The target is a DUF1858 domain-containing protein from Bacillota: MDQIIIASNTSVYELVNKYPQILEIMVDLGFKDIVKPGILQTMGKVMTLEKGAKMKKIAWEEIVNKFEAKGFSIV

The starting nanobody, numbered sequentially like the target: QVQLQESGGGLVQPGGSLRLSCIASGRTSGLYVVGWFRQVPGKERTFVSGILGPRDITYYVNSVKGRFTISRDRAKNTVYLQMNSLKPEDTAVYYCAAEDLKPMRLYWGQGTQVTVSS

Co-folded model of the target and the binder:
Amino acid sequence: MDQIIIASNTSVYELVNKYPQILEIMVDLGFKDIVKPGILQTMGKVMTLEKGAKMKKIAWEEIVNKFEAKGFSIV
Amino acid sequence: QVQLQESGGGLVQPGGSLRLSCIASGRTSGLYVVGWFRQVPGKERTFVSGILGPRDITYYVNSVKGRFTISRDRAKNTVYLQMNSLKPEDTAVYYCAAEDLKPMRLYWGQGTQVTVSS
């Protein structure tokens, strides 16, 4: 019911800094590069969920559904 | 303020096995991801395998998948890389790396040599 609101254009770095559980959600969605030490501090500062979805060809609805199941609402 | 120390490297015949260890010391409670990289002289370090988060989510590059296994013993602050079916192309210096989220910092060990003789 009560969900945390996050913006689709917030950097992955900022999202993970606020909500570390987002790392595991992203890996579950197929964003496995973030398991590589160092990626968050570099690529993660310019990457967003929107950009990542386009690059990996993941349906936006799939991302929204997974995040909502974990208590996050993407706006 | 995190120190990483690798061990377990050595000389092994093709088809052999080695287990690398990475012991973390210092303020280790914030380390969220630990991984292994390897480097051949004259080339950049390349990622090998990583282990992430409290669920121990693992990832392997394709060239080592099925042969290498990463695991963690939290009581000992140690991450292991079990390397089976070793090939000459696995010869490299293997580095442990860890990332802290608060503050976001990347730490490296000093490396351990793995040599697979042909």
């Amino acid at each position: 019911m009560d969900q945390i609101i996050i913006a689709s254009n917030t950097s992955v770095y900022e999202l993970v800094n606020k909500y570390p559980q987002i790392l595991e959600i992203m890996v579950d969605l197929g964003f496995k590069d973030i398991v590589k030490p160092g990626i968050l501090q570099t690529m993660g500062k310019v990457m967003t969920l929107e950009k990542g979805a386009k690059m990996k060809k993941i349906a936006w609805e799939e991302i929204v559904n997974k995040f909502e199941a974990k208590g996050f609402s993407i706006v | 303020q995190v120190q990483l120390q690798e061990s377990g490297g050595g000389l092994v015949q093709p088809g052999g096995s080695l287990r690398l260890s990475c012991i973390a010391s210092g303020r280790t409670s914030g380390l969220y991801v630990v991984g292994w990289f390897r480097q051949v002289p004259g080339k950049e370090r390349t990622f090998v395998s990583g282990i992430l988060g409290p669920r121990d989510i693992t990832y392997y590059v394709n060239s080592v998948k099925g042969r290498f296994t990463i695991s963690r013993d939290r009581a000992k602050n140690t991450v292991y890389l079990q390397m089976n079916s070793l090939k000459p192309e696995d010869t490299a210096v293997y580095y442990c790396a860890a990332e802290d989220l608060k503050p976001m910092r990347l730490y490296w060990g000093q490396g351990t040599q793995v040599t697979v003789s042909s």

All structures and effects on binding described here are computed, and none has been measured.

## Trial 1: S29E + L101I

S29E + L101I leaves predicted binding about the same, so the starting design remains the current lead. Position 29, in CDR1, makes no steady contact as either serine or glutamate. In CDR3, isoleucine keeps the leucine's contact with target V16 and also reaches P20, with no evident benefit.

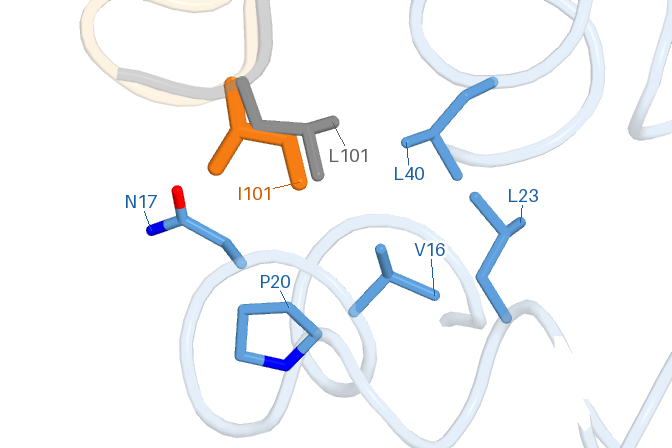
L101I beside target V16, N17, P20, L23 and L40, with the old side chain gray, the new one orange and target residues blue. In every panel, a dashed line is a polar contact in that particular model; a bond that most other predictions lack is treated as absent in the text.

## Trial 2: Y59H

Y59H is predicted to boost binding and becomes the current lead. This CDR2 position rests against target K32 and V35 with either ring, while the binder's L52 gains a contact with target I34. The smaller histidine may let the loop settle closer to that hydrophobic patch.

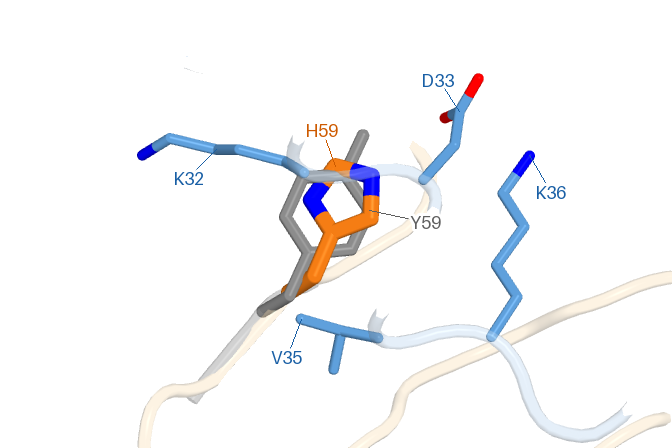
Y59H with target K32, D33, V35 and K36.

## Trial 3: V33P + G50S + L106V

With V33P + G50S + L106V, predicted binding is far weaker, and the binder cannot be placed reliably. In the current lead, V33 of CDR1 lies against target V35 and P37, G50 of CDR2 grazes V35, and L106 of CDR3 covers P37 and G38. Proline could distort the backbone, serine could crowd a tight space and valine could fall short, but their effects cannot be separated.

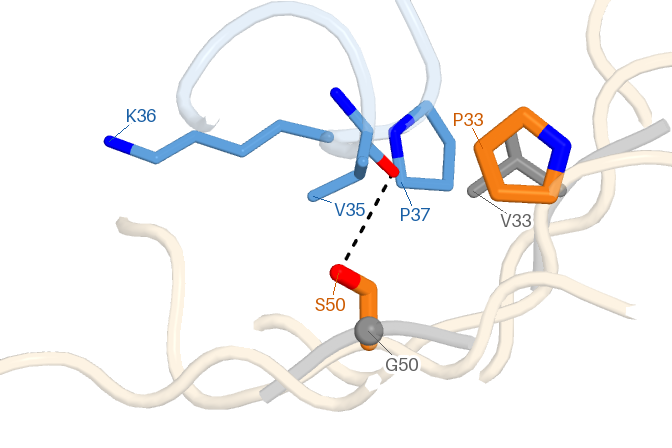
V33P and G50S with target V35, K36 and P37.

## Trial 4: I51S + P54G + L101D

I51S + P54G + L101D is a much poorer predicted binder, with no dependable binding mode. The binder's I51 only brushes target V35, P54 meets E24, and L101 sits against V16 and P20. Aspartate would put a charge on that nonpolar surface, while serine and glycine may loosen CDR2.

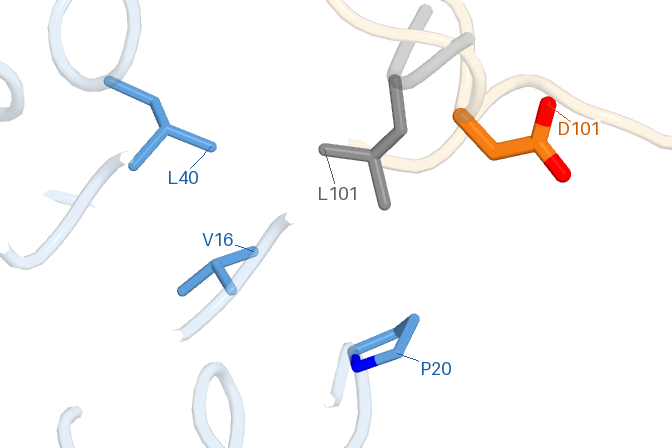
L101D, laid onto the earlier design's pose, with target V16, P20 and L40.

## Trial 5: I57V + E99L

I57V + E99L is predicted to destabilize the complex severely, leaving its geometry uncertain. Valine shortens a CDR2 side chain that touches target E24 and V27. In CDR3, E99 hydrogen-bonds to target Q41 and the backbone of G38. A leucine side chain cannot make such bonds, which is the likelier problem, though both mutations may contribute.

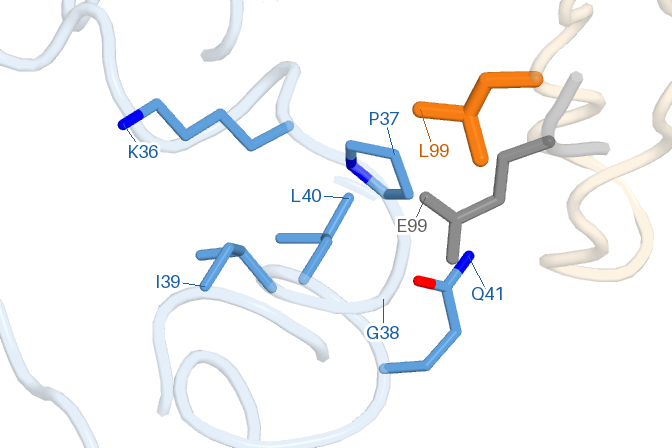
E99L with target K36, P37, G38, I39, L40 and Q41.

## Trial 6: Y32I + P54L + I57M

Predicted binding is stronger with Y32I + P54L + I57M, and all three are carried into the current lead. Isoleucine at CDR1 position 32 preserves the tyrosine's contacts with target L23 and L40. L54 makes a backbone hydrogen bond to target E24, plausibly because it has the amide hydrogen that proline lacks. The longer M57 lies along target E24 and V27 and extends to D28.

Elsewhere, the binder's L52 gains target L23, H59 gains K36, and E99 bonds to the backbone of Q41. The binder's R55 loses its backbone bond to E24, L101 leaves P20, and M104 leaves L40. This trial alone cannot apportion the credit.

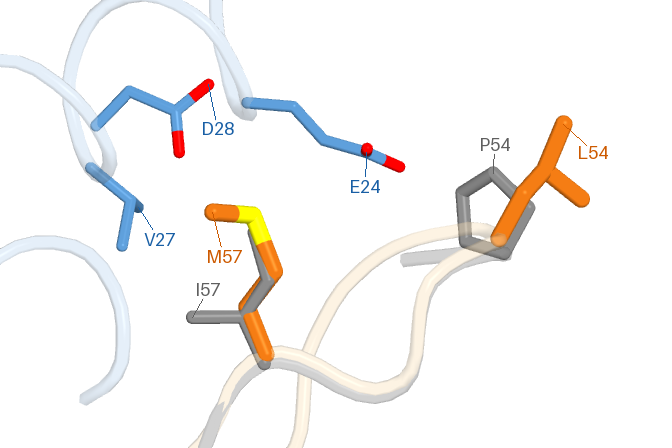
I57M and P54L with target E24, V27 and D28.

## Trial 7: M57I + L101V + L106G

M57I + L101V + L106G is far inferior by the score and yields no trustworthy placement. Each mutation shortens a side chain at the interface: M57 spans target E24, V27 and D28, L101 now touches Y13 and L40, and L106 covers P37 and G38. Together they probably give up too much packing.

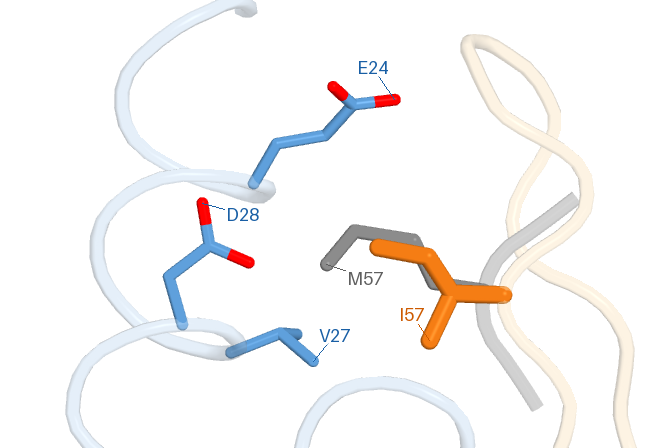
M57I with target E24, V27 and D28.

## Trial 8: M57I

M57I alone is predicted to diminish binding, so methionine stays. Isoleucine still meets target E24 and V27 but no longer reaches D28, suggesting that a long, flexible chain follows this helix better than a branched one. The loss is smaller than in trial 7, which implicates the CDR3 mutations there as well.

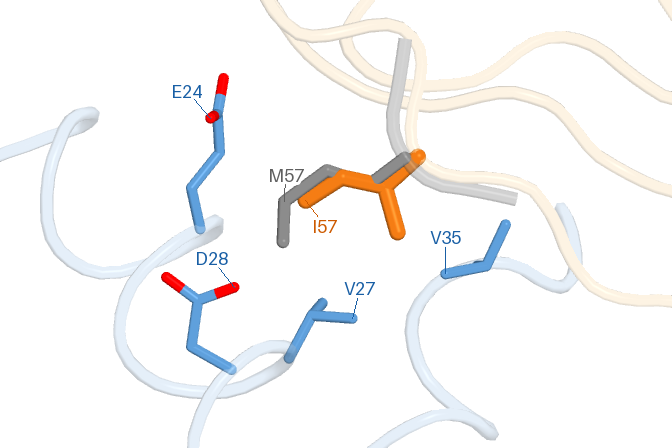
M57I with target E24, V27, D28 and V35.

## Trial 9: V33I + H59T + A98R

V33I + H59T + A98R makes a poorer predicted binder. I33 keeps target V35 and P37 and adds L23, but T59 retains only V35, giving up K32 and K36. In CDR3, A98 grazes target P37, whereas arginine finds no steady partner.

The binder's L31 gains target P20 and L23, and R55 recovers its backbone bond to E24. However, I32 loses L23, framework F47 loses P37, and L101 loses L40. The new contacts apparently do not make up for the old ones.

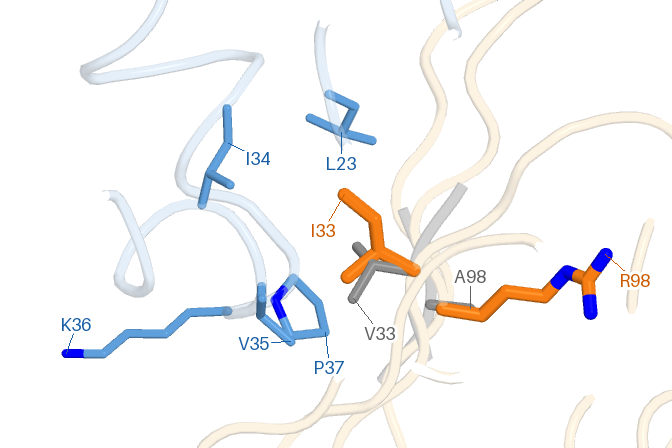
V33I and A98R with target L23, I34, V35, K36 and P37.

## Trial 10: E99Q

Predicted binding is weaker with E99Q. Glutamine still hydrogen-bonds to target Q41 and the G38 backbone, but loses the bond to the Q41 backbone and the packing against P37, G38 and Q41. The rest of CDR3 adjusts: L101 trades target L40 for P20, M104 gains L40 and a backbone bond to Q41, and R105 loses its own.

A carboxylate accepts hydrogen bonds through both oxygens, so it probably suits these backbone amides better than glutamine does. That reading also fits the leucine in trial 5.

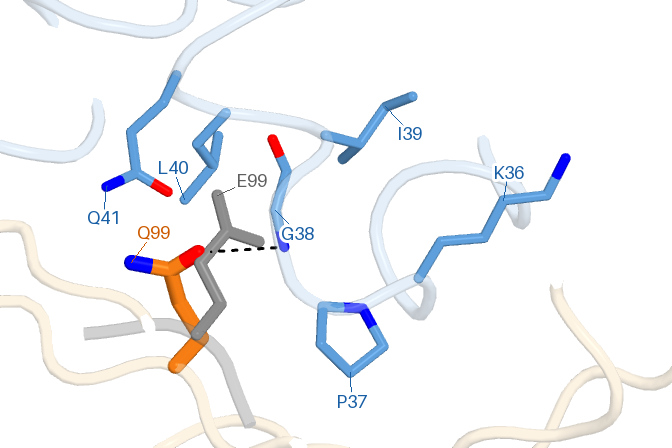
E99Q with target K36, P37, G38, I39, L40 and Q41.

## Trial 11: I32W + V33Y + V34M

I32W + V33Y + V34M is predicted to diminish binding sharply, and no convincing complex emerges. The binder's I32 fits against target L23 and L40, V33 against V35 and P37, and V34 only skims P37. Enlarging three consecutive CDR1 residues may overfill this space. Tyrosine was accommodated at 32 earlier, so a ring there need not be the cause.

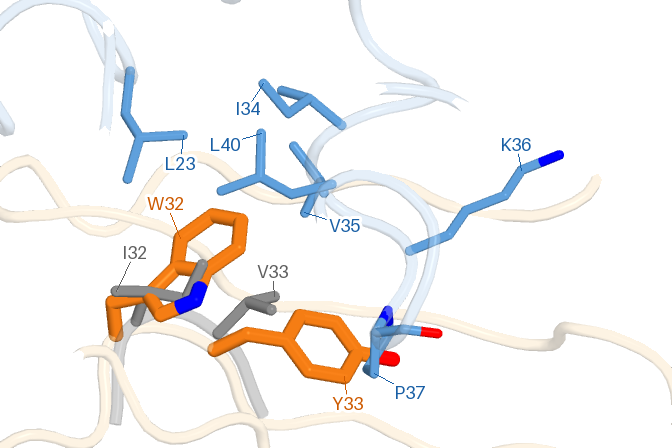
I32W and V33Y, laid onto the earlier design's pose, with target L23, I34, V35, K36, P37 and L40.

## Trial 12: L106Y

L106Y is predicted to destabilize the complex greatly. Tyrosine keeps target G38 but loses P37, as does the binder's F47. L101 also shifts from target L40 to P20, while E99 gains L40 and R55 regains its backbone bond to E24.

Leucine seems to have the shape needed to enclose the target's proline. The valine and glycine variants in trials 3 and 7 are consistent with this, although both carried other mutations.

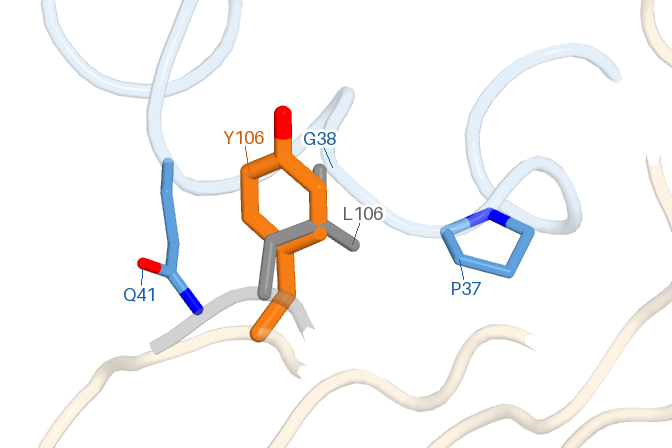
L106Y with target P37, G38 and Q41.

## Trial 13: G35L + A98Y + E99Q

G35L + A98Y + E99Q has far weaker predicted binding and no well-defined pose. The binder's G35, in CDR1, and A98 are small residues just within reach of target P37. E99Q already weakens the modelled hydrogen-bond network alone, and the larger loss here suggests that added bulk disrupts the proline's seat or the nanobody's own packing.

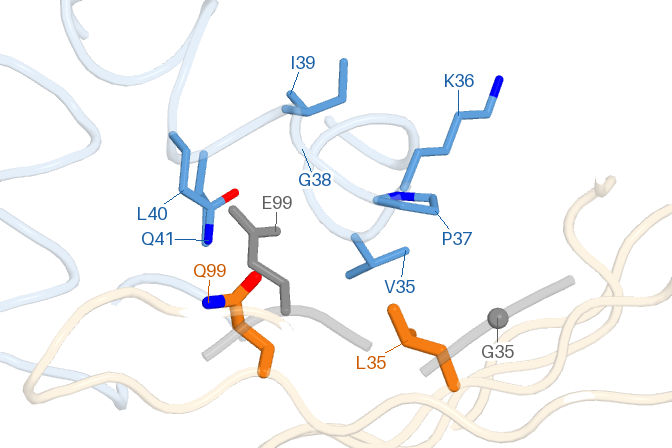
E99Q and G35L with target V35, K36, P37, G38, I39, L40 and Q41.

## Trial 14: V34F + M57H + T58W

V34F + M57H + T58W is markedly inferior by the score. H57 keeps target E24 but loses V27 and D28. Neither large aromatic adds much: F34 only grazes target V35 and P37, and W58 loses the threonine's faint contact with V35.

The binder appears to shift, with H59 now touching and hydrogen-bonding to target E24 and V61 meeting V35. Meanwhile I32 loses L23, L52 loses I34, and L54 loses its bond to E24, so the damage probably extends beyond the mutated sites.

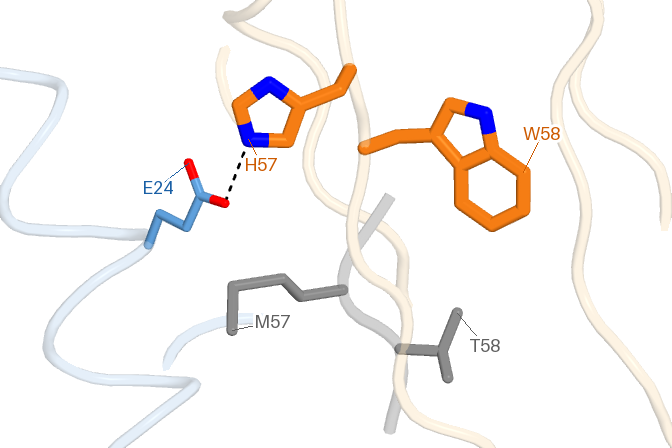
M57H and T58W with target E24, the old binder laid onto the new pose.

## Trial 15: D100R + M104A

D100R + M104A is a better predicted binder and takes over as the current lead. In CDR3, D100 hardly reaches target Q41, whereas R100 makes a backbone hydrogen bond to it. A104 retains Q41 but gives up the methionine's contact with target Y13. The binder's L101 then forms a backbone bond to Y13 and gains N17.

With both new bonds coming from the backbone, the benefit may lie in how the loop sits rather than in arginine's charge. Neither mutation is tested alone.

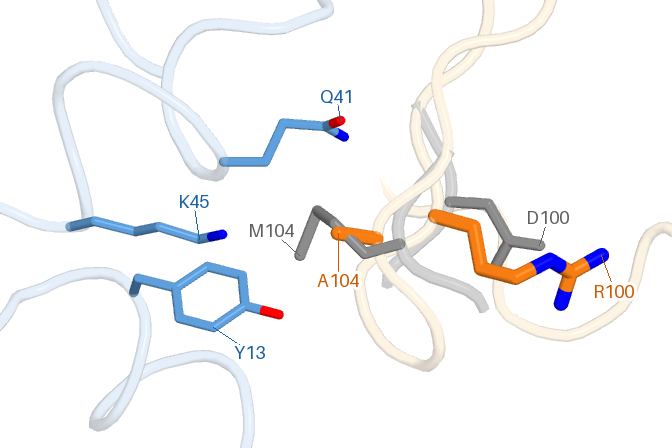
M104A and D100R with target Y13, Q41 and K45.

## Trial 16: L52V

L52V makes little difference to predicted binding, and the current lead keeps its leucine. In CDR2, valine holds on to target L23 and V35 but falls short of V27 and I34. The contacts do not explain why this costs so little, and they caution against giving I34 too much credit in trial 2.

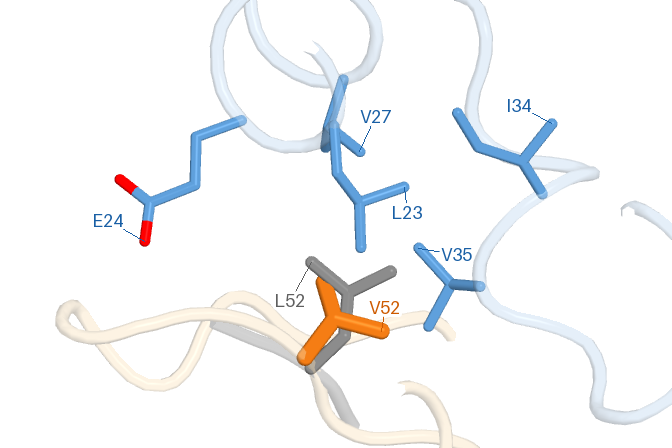
L52V with target L23, E24, V27, I34 and V35.

## Trial 17: L101Y + R105S + L106S

Predicted binding is much weaker with L101Y + R105S + L106S, and the binder's position is unresolved. L101 nestles among target Y13, V16, N17 and L40, where tyrosine may be too large. R105 bonds to target Q41 through its backbone, which serine could in principle also do. Serine at 106 removes the hydrophobic cover over target P37 and G38, a plausible contributor given that position's sensitivity.

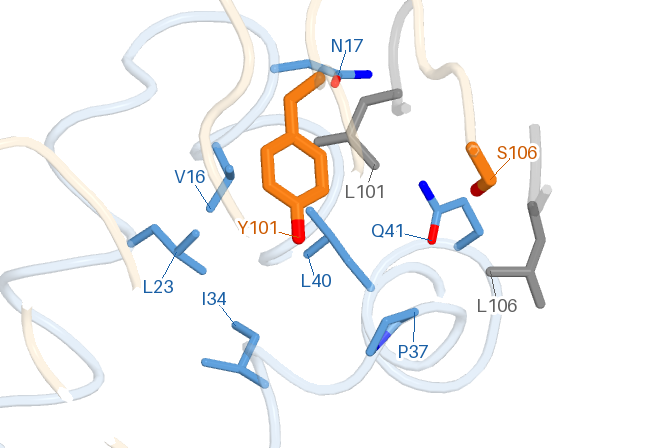
L101Y and L106S with target V16, N17, L23, I34, P37, L40 and Q41.

## Trial 18: G50V + R105H

G50V + R105H is far inferior by the score, again without a reliable complex. The binder's G50 lies just beside target V35, and valine may not fit there, as suspected for serine in trial 3. Histidine at 105 could disturb the backbone bond to target Q41. Neither position is ever changed alone, so the cause remains open.

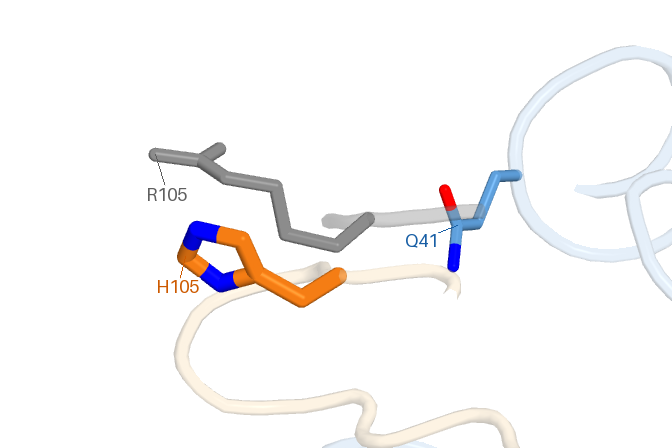
R105H with target Q41.

## What the predictions favor

The best design is the lead from trial 15, carrying Y32I + P54L + I57M + Y59H + D100R + M104A. It is a far better predicted binder than the start, with a confidently modelled interface.

Its sequence is: QVQLQESGGGLVQPGGSLRLSCIASGRTSGLIVVGWFRQVPGKERTFVSGILGLRDMTHYVNSVKGRFTISRDRAKNTVYLQMNSLKPEDTAVYYCAAERLKPARLYWGQGTQVTVSS

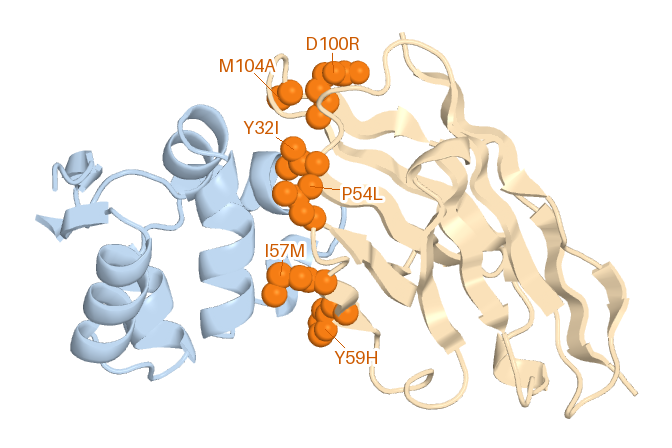
The whole final complex, with the target pale blue, the binder pale orange and side chains that differ from the start as orange spheres.

The predictions favor a close hydrophobic seat for target P37, built from the binder's V33, A97, L106 and framework F37 and F47. Leucine is preferred at 106. Next to it, glutamate at 99 best serves target G38 and Q41, supported by backbone bonds from R100 and R105 to Q41.

Along the target helix bearing E24 and D28, they favor the reach of M57, a backbone bond from L54, and the salt bridges of R55, which is never mutated. Histidine at 59 is preferred to tyrosine against target K32, V35 and K36. Medium aliphatic residues at 32, 52 and 101 cover the patch around target V16, L23, V35 and L40, with some latitude at 52 and 101.

Avoid replacing E99, shortening M57 or putting tyrosine at 106. Added bulk at binder positions 33 to 35, 50 and 98, and a charge at 101, also look unfavorable, though that evidence comes only from combined mutations.